# Mutating a minibinder against a Hahella ABM domain-containing protein

Target, an ABM domain-containing protein from Hahella: MSQIVELVTFKLLPSADKGAFAQASEGVNAFVRDREGFLYRSLCENPKENSWTDIVYWRDMDAAKQAGEMFMTSELTRGFMSYIDPTSVTMRHLQVANDSGCSTTA

Starting binder: QNELVEKLIKLLRRLVEKFPDPEAKEEAEAMLEKFEKVVEEILEEMEENGGDDEEEEYQMFHIKFMIFVMIIWILVKLKKSKKKAKKQ

Folding the sequences together gives this model.
Amino acid sequence: MSQIVELVTFKLLPSADKGAFAQASEGVNAFVRDREGFLYRSLCENPKENSWTDIVYWRDMDAAKQAGEMFMTSELTRGFMSYIDPTSVTMRHLQVANDSGCSTTA
Amino acid sequence: QNELVEKLIKLLRRLVEKFPDPEAKEEAEAMLEKFEKVVEEILEEMEENGGDDEEEEYQMFHIKFMIFVMIIWILVKLKKSKKKAKKQ
């Protein structure tokens, strides 16, 4: 099974404070750290488009699906979600075909 | 699946109808209308791609996430609307 990249792009609500949003992102870090199959997460800002992309690597699609179901009801992620404009969300899942060769095998 | 999404949107609309503050209600109605248009566009894409079960699963997950974010937005707005009404 190939690794999966989950890409979620969104804008913040007009009233959102970027500092508070970045702080709420620590709840997402705590959440994904405990998920089976979690590999890596990077929350990225695109200031020119006034948007954000949350990039998460999962071991396989089943790991991503399980985490996604738990994400929606976790208290750890609720604050993060409260900053997001619900009409701005796009989501993609990509199969990893190649990477730069960072060896993590034991 | 389209039927479930439509039922959930109807429930959101009923919740917005109960907002005690008329300015908050108007704001929530506008947001919900915009939200419905975005969800409808995604649903149309799913039907056009109806032969790909994996893509449908991803698109349904996308819609579920959007609905949950919308629920949180509505609940936060409703809570603020009730606080404002209580102060007056």
């Amino acid at each position: 099974m190939s690794q999966i990249v989950e890409l979620v792009t969104f804008k913040l609500l007009p009233s959102a404070d970027k500092g508070a949003f970045a702080q709420a992102s620590e709840g997402v870090n705590a959440f994904v750290r405990d998920r089976e199959g979690f590999l890596y997460r990077s929350l990225c800002e695109n200031p020119k488009e006034n948007s954000w992309t949350d990039i998460v690597y999962w071991r396989d699609m089943d790991a991503a699906k399980q985490a996604g179901e738990m994400f929606m009801t976790s208290e750890l992620t609720r604050g993060f979600m409260s900053y997001i404009d619900p009409t701005s969300v796009t989501m993609r899942h990509l199969q990893v075909a190649n990477d730069s060769g960072c060896s993590t095998t034991a | 699946q389209n039927e479930l999404v439509e039922k959930l949107i109807k429930l959101l609309r009923r919740l917005v109808e109960k907002f005690p503050d008329p300015e908050a209600k108007e704001e929530a109605e506008a947001m919900l209308e915009k939200f419905e248009k975005v969800v409808e566009e995604i649903l149309e894409e799913m039907e056009e791609n109806g032969g790909d079960d994996e893509e449908e699963e991803y698109q349904m997950f996308h819609i579920k996430f959007m609905i949950f974010v919308m629920i949180i937005w509505i609940l936060v707005k409703l809570k603020k609307s009730k606080k404002k009404a209580k102060k007056q």

All structures and effects described here are computed predictions, and none has been measured experimentally.

## Helices 2 and 3 against the target's loop and strand

What does p.Met31Lys + p.Tyr58Phe + p.Val69Ala do to the starting binder?

Prediction: The mutant is neutral, so the starting binder remains the working design. On helix 2, Lys31 forms a salt bridge with target Asp85, which methionine only grazed. On helix 3, Phe58 keeps tyrosine's contacts with target Met61 and His93, while Ala69 retains target Pro86 but loses Met81 and Ile84. Gains and losses may cancel.

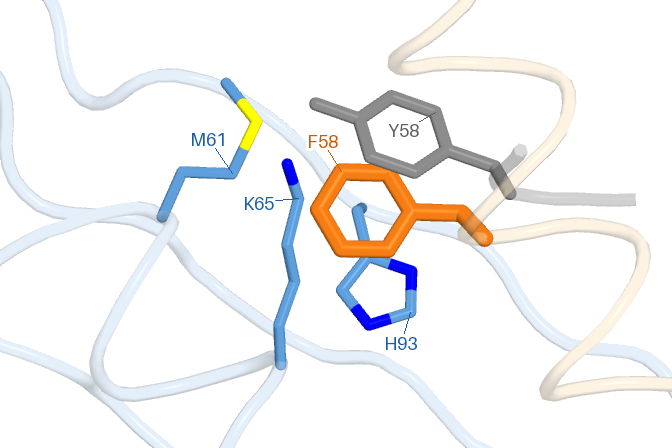
p.Tyr58Phe beside target Met61, Lys65 and His93, with the old side chain gray, the new one orange and target residues blue. In every panel, a dashed line is a polar contact in that particular model; the text goes by what most predictions agree on, which may be fewer bonds.

What happens with p.His62Arg + p.Phe68Lys, both on helix 3?

Prediction: The pair is helpful and becomes the working design. Like histidine, Arg62 hydrogen-bonds to the backbone of target Val89 and lies along Val89, Thr90 and Met91. Phe68 rested on target Met72 and Thr73; Lys68 rests on Met72 and Met81 and adds a hydrogen bond to the Met72 backbone. That bond may outweigh the like charge of nearby target Arg78, though neither mutation is tested alone.

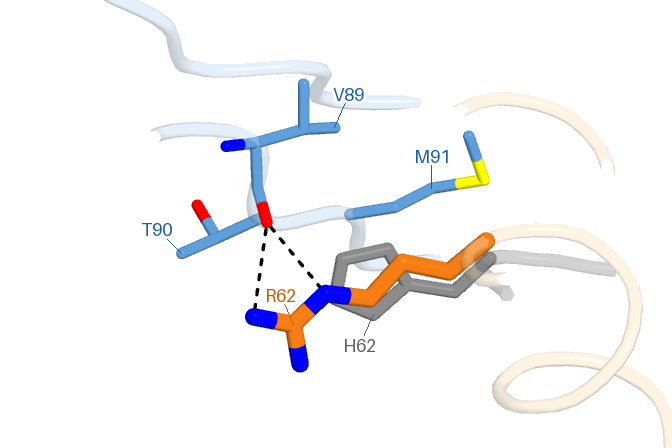
p.His62Arg with target Val89, Thr90 and Met91.

How does the working design respond to p.Lys34Thr + p.Val69Phe?

Prediction: This combination is harmful and is dropped. Thr34 still touches target Thr87, and Phe69 adds target Val89 to valine's contacts with Met81, Ile84 and Pro86. Binder Tyr58 even gains hydrogen bonds to target His93. However, binder Arg62 loses its backbone hydrogen bond, and binder Phe35 leaves target Pro86. The bulky ring may nudge the helices out of position.

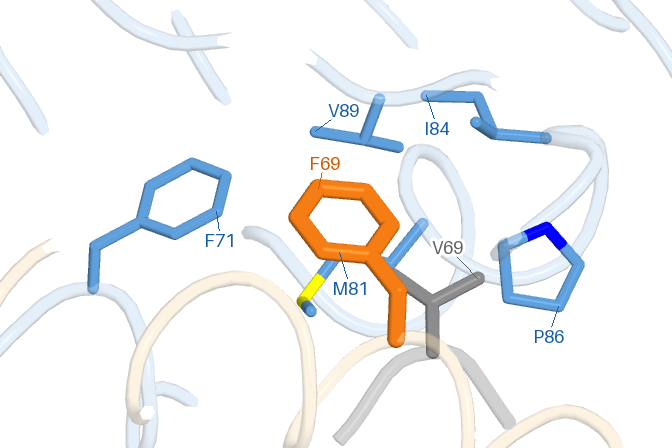
p.Val69Phe among target Phe71, Met81, Ile84, Pro86 and Val89.

## The start and middle of helix 3

What should we expect from p.Phe61Met + p.Lys64Glu?

Prediction: The exchange is harmless, and the working design stands. Binder Phe61 lay against target Gly68, Met72 and Met91; the flexible methionine instead meets target Met61, Lys65 and His93, apparently an even trade. Binder position 64 only brushes target Met72 with either charge.

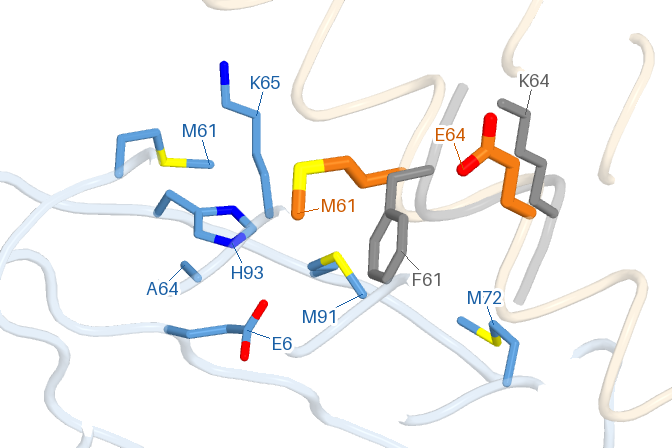
p.Phe61Met + p.Lys64Glu near target Met61, Lys65, Met72, Met91 and His93.

Where does p.Glu57Asp + p.Tyr58Ala + p.Arg62Lys lead?

Prediction: The mutant is set aside as harmful. The shorter Asp57 keeps the salt bridge to target Lys65 but no longer packs against it. Ala58 loses target Met61 and scarcely reaches His93. Lys62 still touches target Thr90 and Met91 but gives up Val89 and its backbone hydrogen bond, so keeping the charge does not preserve arginine's role. Any of these losses could contribute.

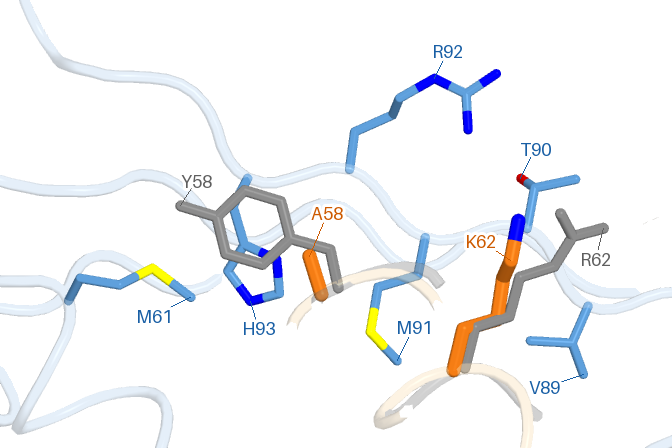
p.Tyr58Ala + p.Arg62Lys with target Met61, Val89, Thr90, Met91 and His93.

What comes of p.Phe61Met + p.Phe65Tyr + p.Ile71Leu?

Prediction: Together they are neutral, and none is kept. Binder Phe65 sits in a hydrophobic pocket formed by target Phe71, Met72, Met81, Val89 and Met91. Tyrosine keeps all five and adds Val8 and Ile84, but burying its hydroxyl may offset the extra packing. Binder Met61 shifts as before, and binder position 71 has no lasting target contact with either residue.

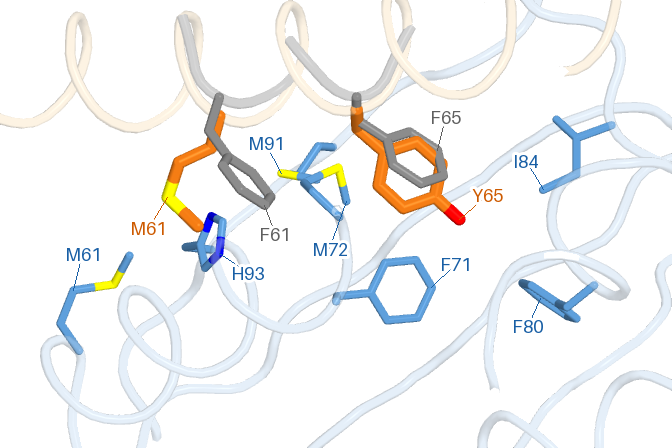
p.Phe61Met + p.Phe65Tyr with target Met61, Phe71, Met72, Ile84, Met91 and His93.

How does p.Tyr58Met + p.Lys68Arg fare?

Prediction: Harmless, with no change of working design. Met58 covers target Met61 and His93 as tyrosine did and also reaches Lys65, so a ring seems unnecessary here. Arg68 reproduces lysine's packing on target Met72 and Met81 and its bond to the Met72 backbone. Either long hydrogen-bond donor appears to serve.

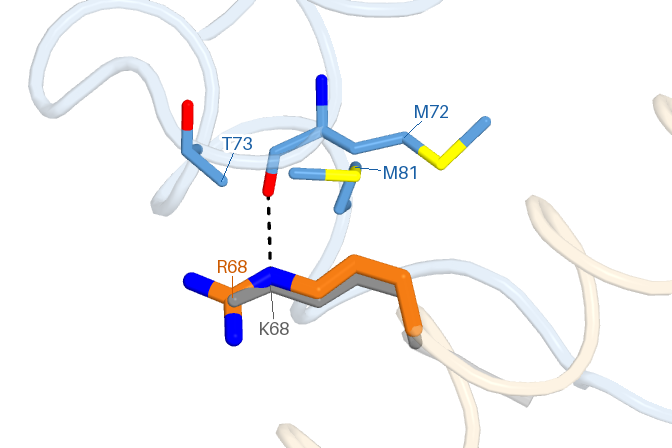
p.Lys68Arg beside target Met72, Thr73 and Met81.

## Around the hydrophobic pocket

What is the effect of p.Met66Ser + p.Val76Asp + p.Lys80Ala?

Prediction: The effect is neutral, and the mutant is not adopted. Binder Met66 leaned on target Val89, whereas the small serine only skims Val89 and Pro86, which suggests that this contact is dispensable. Farther along helix 3, Asp76 just grazes target Arg78 and Ser82, where valine had no steady partner. Binder position 80 stays clear of the target.

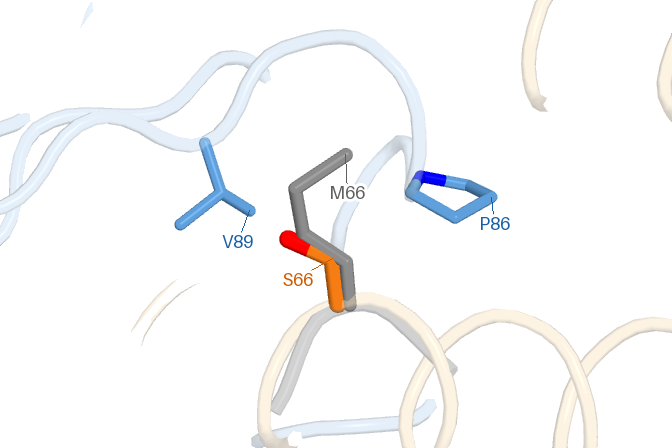
p.Met66Ser next to target Pro86 and Val89.

And p.Lys10Ala + p.Arg62Thr + p.Phe65Tyr?

Prediction: These three prove harmful in the calculation and are discarded. Binder position 10, on helix 1, makes no steady target contact. Tyr65 gains target Val8 and Ile84 while losing Met81, but tyrosine was tolerated earlier. Suspicion therefore falls on the short Thr62, which touches only target Met91 and lacks the hydrogen bond to the Val89 backbone.

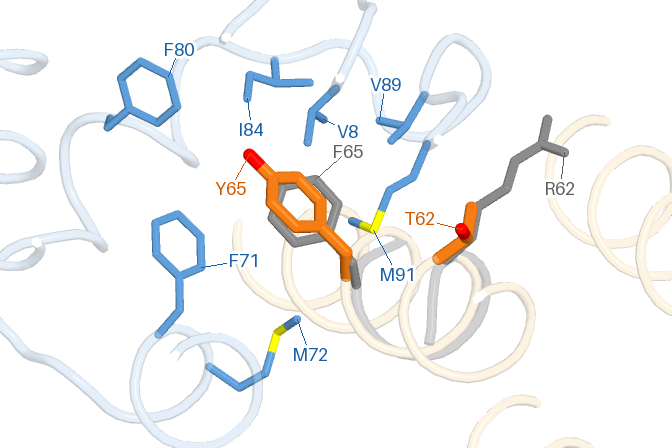
p.Arg62Thr + p.Phe65Tyr with target Val8, Phe71, Met72, Ile84, Val89 and Met91.

What follows from p.Phe35Leu + p.Arg62Lys + p.Phe65Leu?

Prediction: The mutant is severely harmful and is rejected. No reliable binding position emerges, so its new contacts cannot be read. It replaces the binder's Phe35, which rested on target Pro86 and Thr87, the backbone-bonding Arg62, and the pocket-filling Phe65. Leucine is hydrophobic but smaller than phenylalanine, and weakening several anchors at once plausibly explains the result.

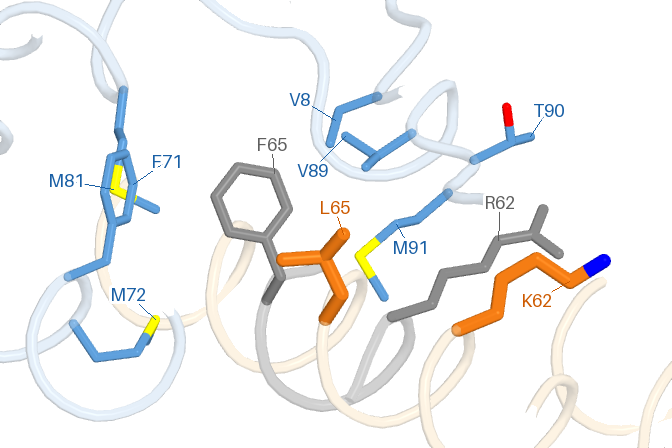
p.Arg62Lys + p.Phe65Leu with target Phe71, Met72, Met81, Val89, Thr90 and Met91.

## The two ends of helix 3

How does p.Tyr58Glu + p.Phe61Met + p.Val76Asp compare?

Prediction: It is helpful, and all three mutations join Arg62 and Lys68 in the working design. Glu58 gives up tyrosine's contact with target Met61, lies against Arg92, and hydrogen-bonds to both the backbone and side chain of His93. A carboxylate suits this polar stretch of strand. Binder Met61 touches target Met61, Lys65, Met91 and His93, while Asp76 has no steady partner.

Elsewhere, binder Lys64 gains a salt bridge with target Glu69, and binder Phe65 reaches target Ile84. Because the mutations at 61 and 76 appeared in neutral mutants, Glu58 is the likeliest contributor, though it is never isolated.

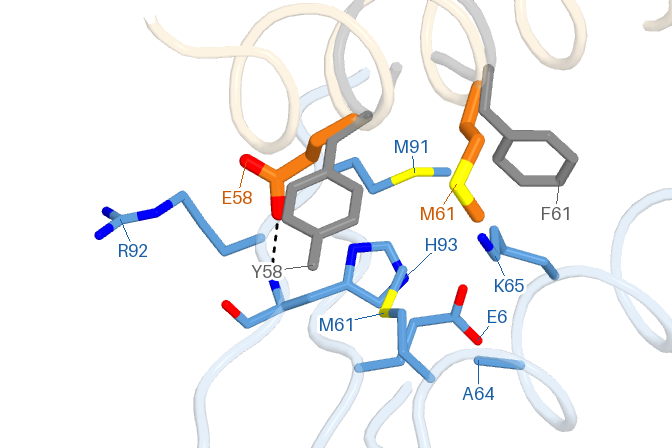
p.Tyr58Glu + p.Phe61Met with target Met61, Lys65, Met91, Arg92 and His93.

What does p.Glu56Asn + p.Phe65Tyr + p.Trp73Tyr do on this background?

Prediction: This set is harmless but is not retained. Binder position 56 has no steady contact either way, and Tyr73 meets target Leu13 just as tryptophan did. Tyr65 picks up target Val8 and Met91 but leaves Met81, and binder Arg62 stops packing on target Val89. The contacts seem rearranged without net gain.

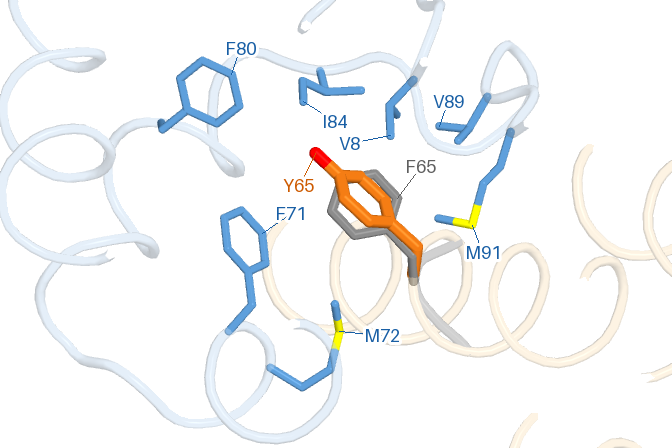
p.Phe65Tyr surrounded by target Val8, Phe71, Met72, Ile84, Val89 and Met91.

What about p.Glu3Ala + p.Leu75Glu?

Prediction: Neutral, leaving the working design in place. Binder position 3, on helix 1, stays away from the target. Leu75 had no steady contact either, while Glu75 forms a salt bridge with target Arg78. A charge pair at the rim may add little because water competes for both partners.

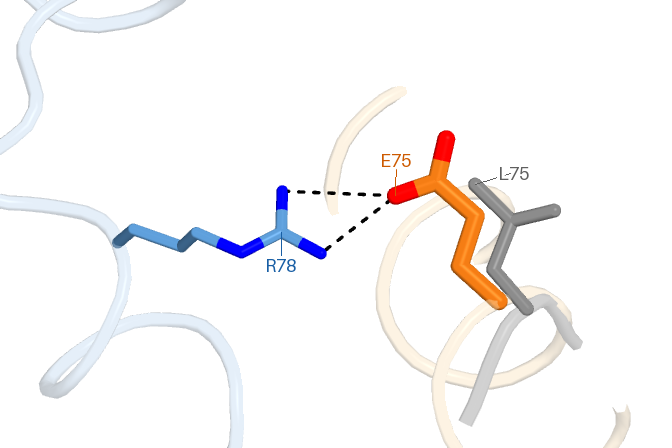
p.Leu75Glu and target Arg78.

## The pocket and the binder's periphery

What results from pairing p.Phe65Tyr + p.Leu75Glu?

Prediction: The pairing is harmless, and the working design stays. Glu75 again pairs with target Arg78, and binder Glu55 gains a salt bridge with target Arg92. Tyr65 again trades target Met81 for Val8 and Met91, while binder Arg62 loses its packing on target Val89. Even two added salt bridges bring no overall predicted benefit.

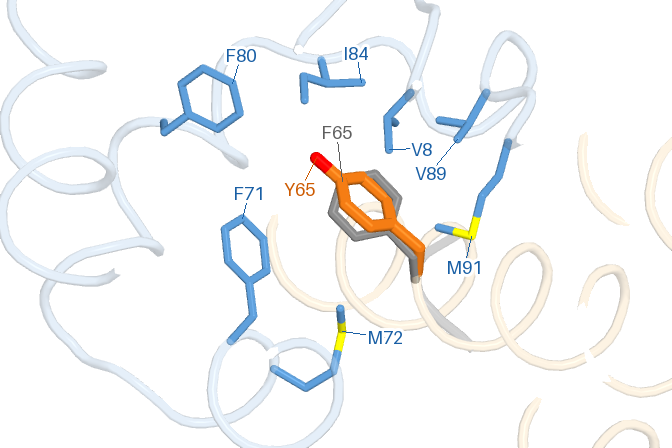
p.Phe65Tyr in the pocket of target Val8, Phe71, Met72, Ile84, Val89 and Met91.

How does the design take p.Leu12Met + p.Glu41Gly + p.Trp73Tyr?

Prediction: The mutant comes out neutral and is not carried forward. Binder positions 12 and 41, on helices 1 and 2, lack steady target contacts before and after. Binder Phe35 slips off target Thr87, but Tyr73 preserves tryptophan's contact with target Leu13, suggesting that the smaller ring suffices.

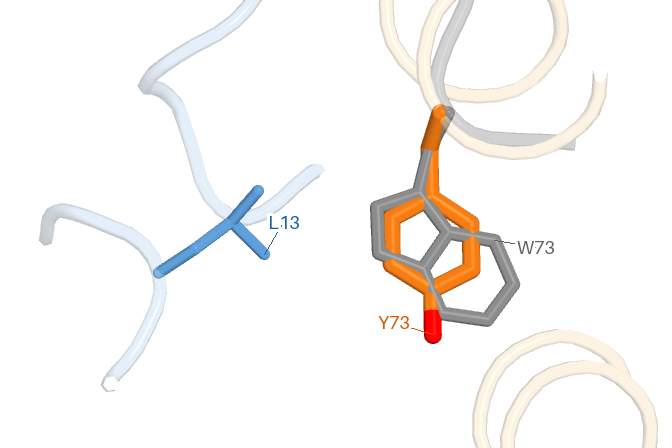
p.Trp73Tyr against target Leu13.

What does p.Glu54Asp + p.Phe65Tyr change?

Prediction: Little, as the pair is harmless and the working design is kept. Neither acid at binder position 54 holds a target contact, making this the clearest look at Tyr65. It exchanges target Met81 for Val8 and Met91, and binder Arg62 again loses its packing on target Val89. The pocket appears to accept either ring about equally.

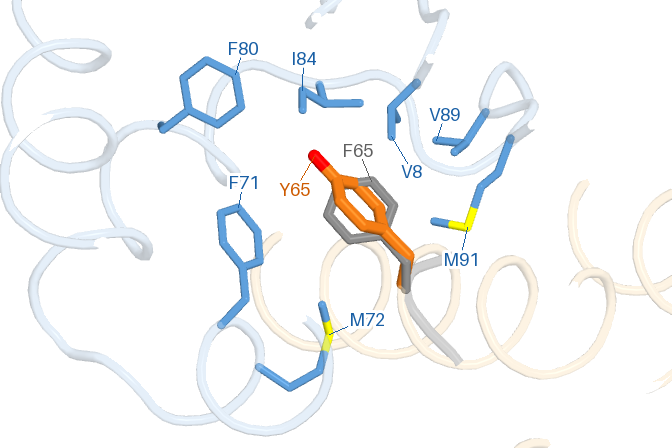
p.Phe65Tyr with target Val8, Phe71, Met72, Ile84, Val89 and Met91.

## What this target wants from a binder

The best design is p.Tyr58Glu + p.Phe61Met + p.His62Arg + p.Phe68Lys + p.Val76Asp. It is predicted to improve on the starting binder, with a confidently modelled interface.

Final binder: QNELVEKLIKLLRRLVEKFPDPEAKEEAEAMLEKFEKVVEEILEEMEENGGDDEEEEEQMMRIKFMIKVMIIWILDKLKKSKKKAKKQ

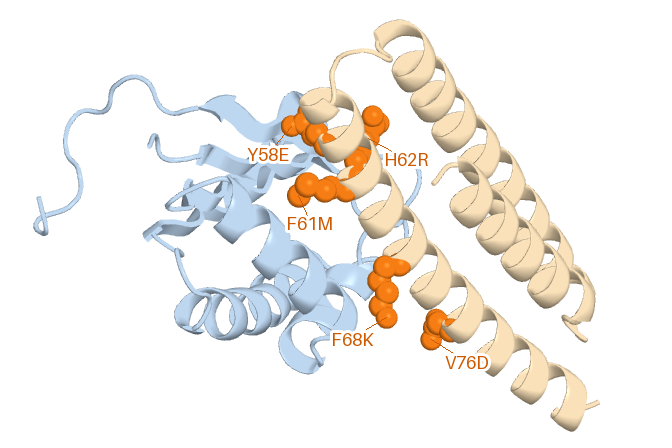
The final complex, with the target pale blue, the binder pale orange and the side chains that differ from the start as orange spheres.

The predictions favor an interface carried by helix 3, with a hydrophobic center. Binder position 65 suits phenylalanine or tyrosine, set among target Phe71, Met72, Met81, Ile84 and Val89. Position 69 suits a small nonpolar residue, and position 61 accepts methionine or phenylalanine. Binder Phe35 adds support on the target's Pro86–Thr87 loop, and an aromatic residue at 73 covers target Leu13.

Around this center, the predictions favor hydrogen bonds to the target's backbone: binder Arg62 to Val89, lysine or arginine at 68 to Met72, and Glu58 to His93. Binder Glu57 and Lys64 supply salt bridges to target Lys65 and Glu69.

They argue against lysine or threonine at binder position 62, a bulky ring at 69, and shrinking both Phe35 and Phe65, although each of these was tested only alongside other mutations. Extra salt bridges at the rim and mutations away from the contact surface offer little predicted gain.